# Designing a minibinder against S-adenosylmethionine decarboxylase

A lysine flanked by two histidines marks this site on S-adenosylmethionine decarboxylase from unclassified Candidatus Peribacteria.

Target, possibly a single domain: MTPKPSAFALLHQVFVLDAYLKRRVPTARANALVRSLVTDLLKTLHMRELGPLRVYPATDPRAPGWSFLQPITTSHVSGHYFDCEDGSPHIRIDIYSCATVQWRKAISALHKHLSLGEWRATFIDRQIDDTSAERLVLDIRGKGTTVLDEYKLSVQNRSLYGSKRSAHASA

Starting binder, 81 residues: MTEKEEKELNQLINNLNIAADQIKILFKELPEYIKELQEKTKSPEEFEKKLKKYLKDLEEDIKGIKEDAEEDVEDFLKKVQ

A model of the two together, with the target as the first chain:
Amino acid sequence: MTPKPSAFALLHQVFVLDAYLKRRVPTARANALVRSLVTDLLKTLHMRELGPLRVYPATDPRAPGWSFLQPITTSHVSGHYFDCEDGSPHIRIDIYSCATVQWRKAISALHKHLSLGEWRATFIDRQIDDTSAERLVLDIRGKGTTVLDEYKLSVQNRSLYGSKRSAHASA
Amino acid sequence: MTEKEEKELNQLINNLNIAADQIKILFKELPEYIKELQEKTKSPEEFEKKLKKYLKDLEEDIKGIKEDAEEDVEDFLKKVQ
Repeated sequence: MTPKPSAFALLHQVFVLDAYLKRRVPTARANALVRSLVTDLLKTLHMRELGPLRVYPATDPRAPGWSFLQPITTSHVSGHYFDCEDGSPHIRIDIYSCATVQWRKAISALHKHLSLGEWRATFIDRQIDDTSAERLVLDIRGKGTTVLDEYKLSVQNRSLYGSKRSAHASA
Repeated sequence: MTEKEEKELNQLINNLNIAADQIKILFKELPEYIKELQEKTKSPEEFEKKLKKYLKDLEEDIKGIKEDAEEDVEDFLKKVQ
């Protein structure tokens, strides 16, 4: 008989994007840009706002830029823009949901608002228990809207409570 | 036209459509910024100064989008010589 899924076997997915941008996004533009970007992103991903979008200018002069946080009914979207006067500015975006994260659609929406340069992303199916031998992790690379490489990592799941999953072995 | 050349042309057309969408989004953002600026500035001088700066930044962004599109066209032409 197959084991029953635990109460925490709901789908949980995270998409982490690390992207160079072709153009700087100064703080004066951050509020309007982020509101427009998040609106389109949530519509594209079929997500709903849980609370207000918050945009924060950076306070540490060593890391100028801005950040945003958007709670959604299924978790959150957040991002951190790092301004770089002499190089390529970059942004780090996290999308976490207890539902499917359609990351290819996310890339398309993000590119329209941010003009993505070269980027790297990690996609993870998250798990609490050890009912599966492996968990899905993708290492993804791209430029603009083009996915250049999509590589599945083999990640062995490890028990949260010790060496083996079987309770009978420990008795 | 070969299948390879047709595929490259379709990719170019898609990239140019994306550039058009990017410009459209920039202009959709402009009225929202003006409303925010009207609410948050304390004088006509501050409003004008910040709006002029925003419009200059917008012009630079549009130039960048145009340059990216020109590069895509040049890359296409190199591939289909």

Every structure here, and every gain, loss or tie, is computed rather than measured. Each round edits the binder and compares the variant with the best design so far. Only improvements carry forward.

## Round 1: E36N

Does E36N gain or lose predicted affinity?

Result: It loses heavily. Glu36, in the binder's first helix, hydrogen-bonds to target Asn31. Asparagine is shorter and uncharged, so reach or charge may matter, but the variant has no reliable pose to inspect.

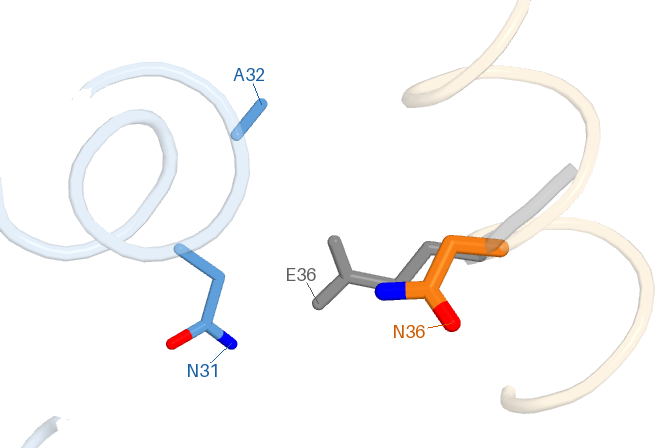
E36N overlaid on the earlier pose near target Asn31 and Ala32, with the old side chain gray, the new one orange and target residues blue. Throughout, dashed lines are the polar contacts of just the one model drawn; the text goes by what most predictions agree on, which may be fewer bonds.

## Round 2: Q22S

What does Q22S do to modelled affinity?

Result: It reduces it. Gln22, in the binder's first helix, lies against target Lys112 and hydrogen-bonds to Ser115 and the His111 backbone. Serine keeps the Lys112 contact but bonds to that residue's backbone instead. Despite new contacts elsewhere, it seems too short to replace glutamine.

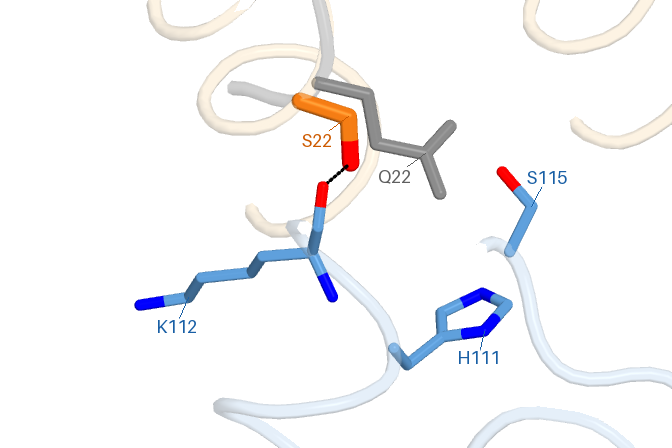
Q22S beside target His111, Lys112 and Ser115.

## Round 3: Q22A

Does Q22A compromise predicted binding?

Result: Yes, severely. The complex cannot be modelled with confidence. Alanine's side chain forms no hydrogen bonds, which may explain why it fares worse than serine.

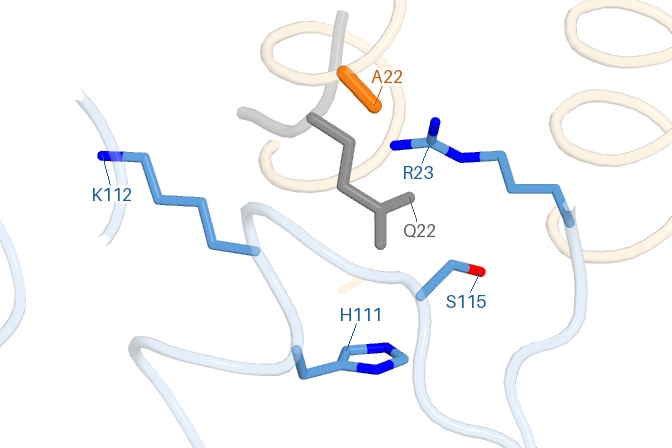
Q22A near target Arg23, His111, Lys112 and Ser115.

## Round 4: E36T and D57Y

Do E36T and D57Y together gain or lose computed affinity?

Result: They lose it. Threonine shortens the binder's link to target Asn31, while bulky tyrosine replaces a second-helix aspartate that only grazes target Pro26 and Arg29. The pose is uncertain, and neither edit can be singled out.

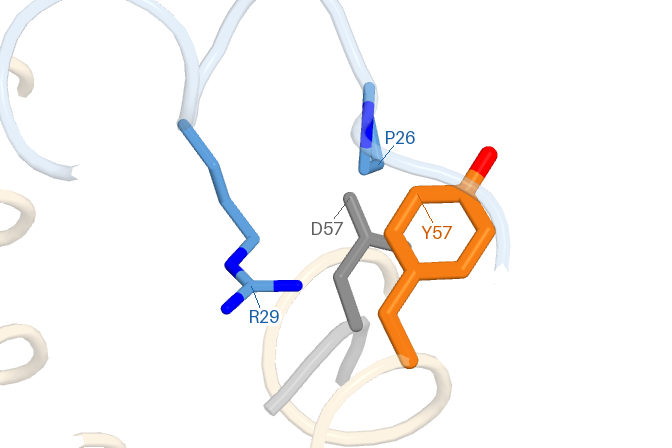
D57Y near target Pro26 and Arg29.

## Round 5: L26E

What does L26E do to predicted affinity?

Result: It lowers it. Leu26, in the binder's first helix, merely brushes target Arg29, whereas glutamate forms a salt bridge with it. The contacts do not explain the loss, though stripping water from the new charge could be costly.

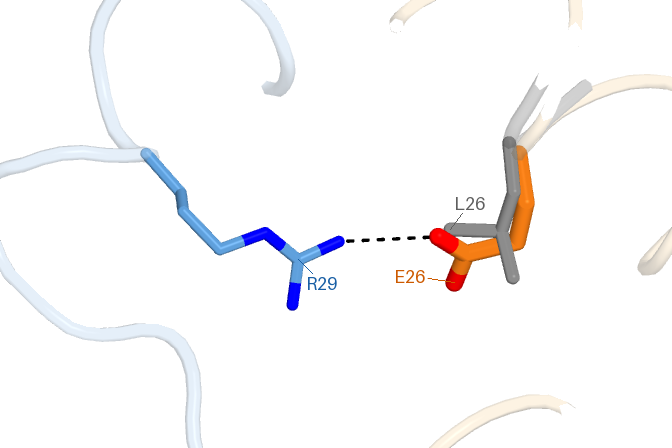
L26E beside target Arg29.

## Round 6: D21P and E29M

Do D21P and E29M compromise modelled binding?

Result: Yes, they do. In the binder's first helix, proline gives up Asp21's salt bridge to target Lys112 and may distort the backbone. Methionine rests against target Ala32 and Leu33, where glutamate met Leu33 and Ser36. Either edit could be responsible.

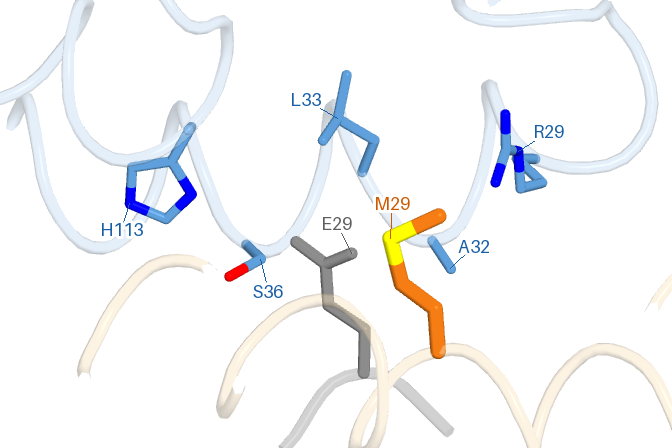
E29M among target Arg29, Ala32, Leu33, Ser36 and His113.

## Round 7: L26V and E36S

Is affinity expected to rise or fall with L26V and E36S?

Result: It falls sharply, and no trustworthy pose emerges. Valine suits helices less well than leucine, and serine may not reach target Asn31, but their effects cannot be separated.

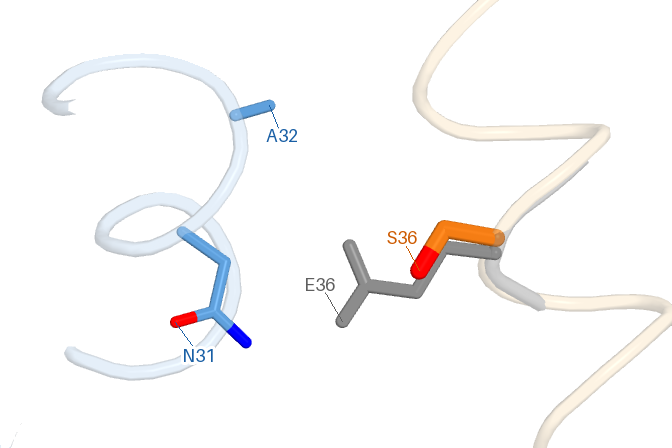
E36S overlaid on the earlier pose near target Asn31 and Ala32.

## Round 8: E29T and E36R

What do E29T and E36R do to computed affinity?

Result: They reduce it. Threonine touches target Ala32 but loses Leu33 and Ser36. Arginine lies against target Asn31 without glutamate's hydrogen bond and brings positive charge near target Arg35. Lost packing and repulsion may both contribute.

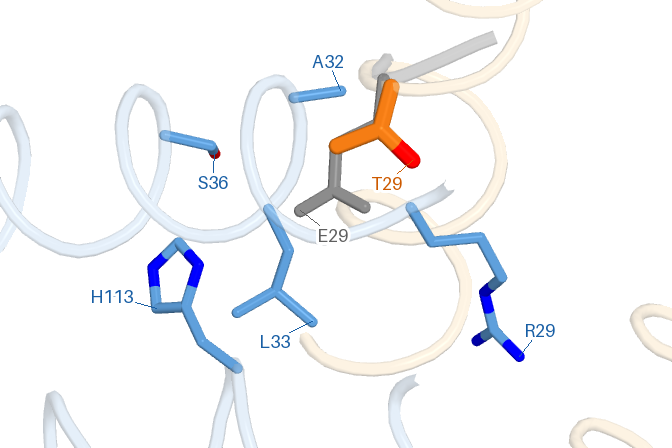
E29T among target Arg29, Ala32, Leu33, Ser36 and His113.

## Round 9: Q22R and K40I

Do Q22R and K40I compromise predicted binding?

Result: Yes, greatly. Arginine replaces the hydrogen-bonding glutamine next to positively charged target Lys112. Isoleucine replaces a first-helix lysine that only skims target Asn31. Repulsion is plausible, but paired edits and an uncertain pose leave the cause open.

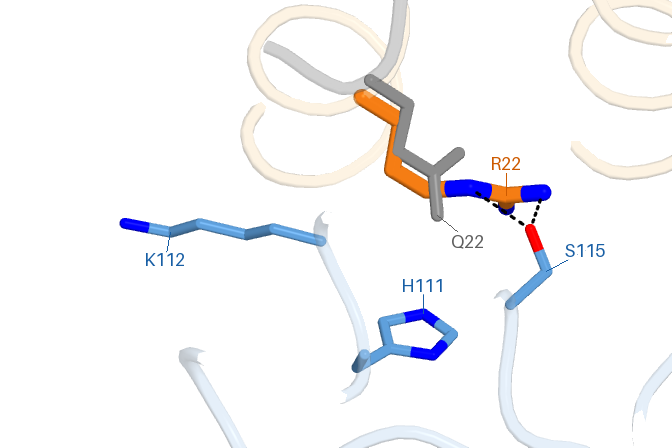
Q22R near target His111, Lys112 and Ser115.

## Round 10: E36D

Does E36D gain or lose modelled affinity?

Result: It loses affinity. Aspartate keeps the negative charge but is a carbon shorter and makes no lasting target contact. Charge alone appears insufficient to replace the glutamate that reaches target Asn31.

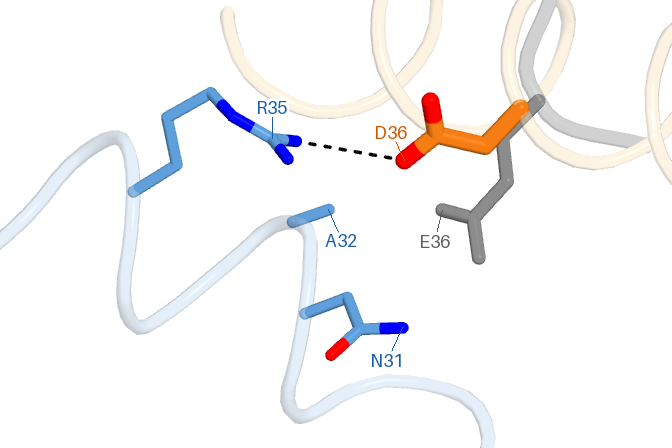
E36D near target Asn31, Ala32 and Arg35.

## Round 11: E29L

What does E29L do to predicted affinity?

Result: It raises it, and the edit is kept. Where glutamate met target Leu33 and Ser36, leucine nestles against Arg29, Ala32 and Leu33. This largely nonpolar patch probably suits a hydrocarbon side chain better than a charge. Methionine and threonine missed Arg29, though both came with other edits.

Binder Asp21 and Asp68 also gain packing against target Lys112 and Lys22, respectively. Binder Glu36 loses its hydrogen bond to Asn31, so that bond is apparently dispensable here.

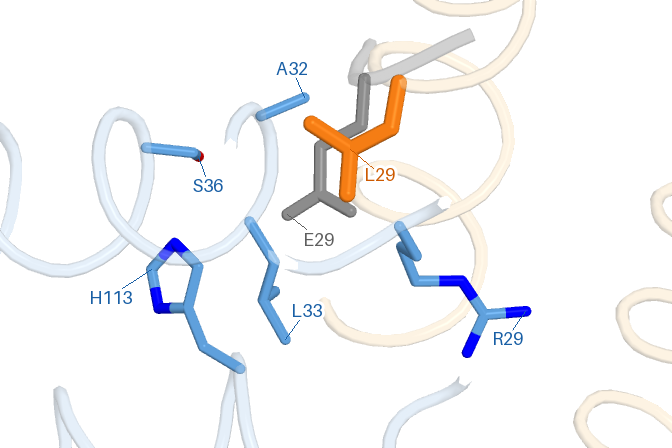
E29L among target Arg29, Ala32, Leu33, Ser36 and His113.

## Round 12: P31V

Does P31V compromise computed binding?

Result: No, it improves it and joins E29L. Neither residue makes steady target contact, and binder Gly64 loses its backbone hydrogen bond to target Arg23. The contacts do not explain the gain, but removing proline may steady the first helix.

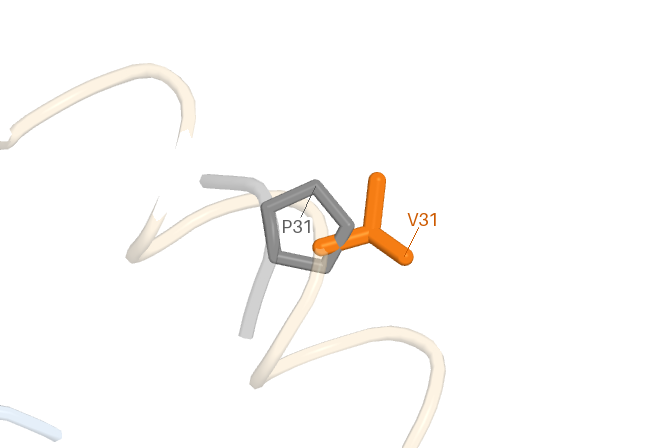
P31V, with no target residue close enough to draw.

## Round 13: D61M

Does D61M gain or lose predicted affinity?

Result: It loses a great deal. Asp61, in the binder's second helix, leans on target Arg23 and forms a salt bridge with Arg29. Neutral methionine hardly meets either. Binder Leu29 also loses target Arg29, and binder Tyr33 and Tyr54 lose target Ala28, suggesting that the salt bridge organizes nearby packing.

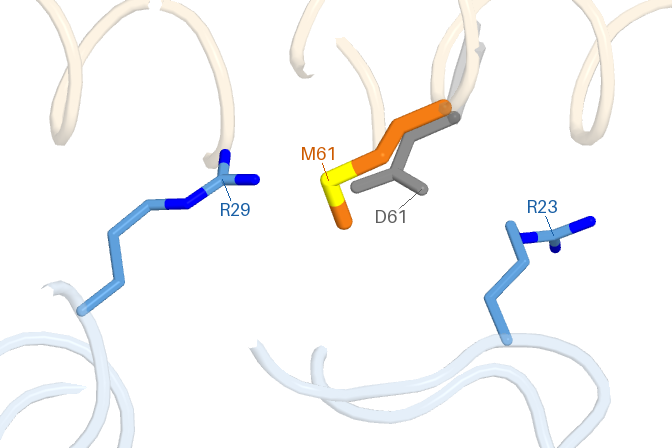
D61M beside target Arg23 and Arg29.

## Round 14: T2S

What does T2S do to modelled affinity?

Result: It leaves it about the same, and the edit is dropped. Neither small polar residue, in a loop at the binder's start, holds a contact with the target.

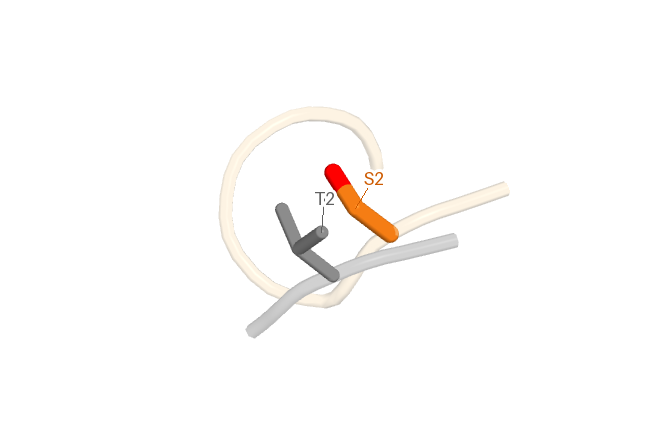
T2S, with no target residue close enough to draw.

## Round 15: N15D and I18M

Do N15D and I18M compromise predicted binding?

Result: No, they improve it, and both first-helix edits are kept. Aspartate gives up Asn15's hydrogen bond to target Thr145 and only brushes that residue. Flexible methionine lies against target His111 and Lys112, whereas isoleucine touched Thr145. The new packing may help, but neither edit is tested alone.

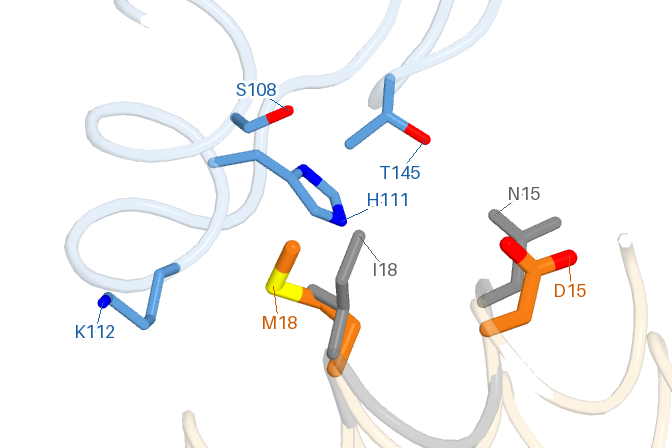
N15D and I18M near target Ser108, His111, Lys112 and Thr145.

## What does this target want from a binder?

The best design combines N15D, I18M, E29L and P31V. It is predicted to bind far better than the start, with a confidently modelled interface.

Final binder: MTEKEEKELNQLINDLNMAADQIKILFKLLVEYIKELQEKTKSPEEFEKKLKKYLKDLEEDIKGIKEDAEEDVEDFLKKVQ

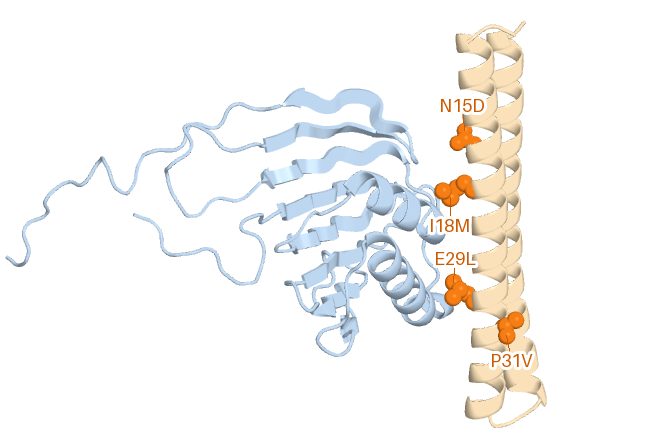
The final complex, with the target pale blue, the binder pale orange and changed side chains as orange spheres.

On the binder's first helix, the predictions favor Gln22 for hydrogen bonds to target His111 and Ser115. Binder Met18, Asp21 and Ile25 supply packing around target Lys112. They also favor nonpolar Leu29 against target Arg29, Ala32 and Leu33, and valine over proline at binder position 31.

On the second helix, they favor acidic side chains facing the target's positive charges: Asp61 pairs with Arg29, and Asp68, never edited, with Lys22 and Arg23. Binder Tyr33 and Tyr54 add aromatic packing against target Ala28.

The predictions argue against shortening binder Gln22, removing Asp61's charge or putting glutamate at position 26, even for a salt bridge. Every variant replacing binder Glu36 also fares worse, although all precede E29L and the loss of Glu36's hydrogen bond.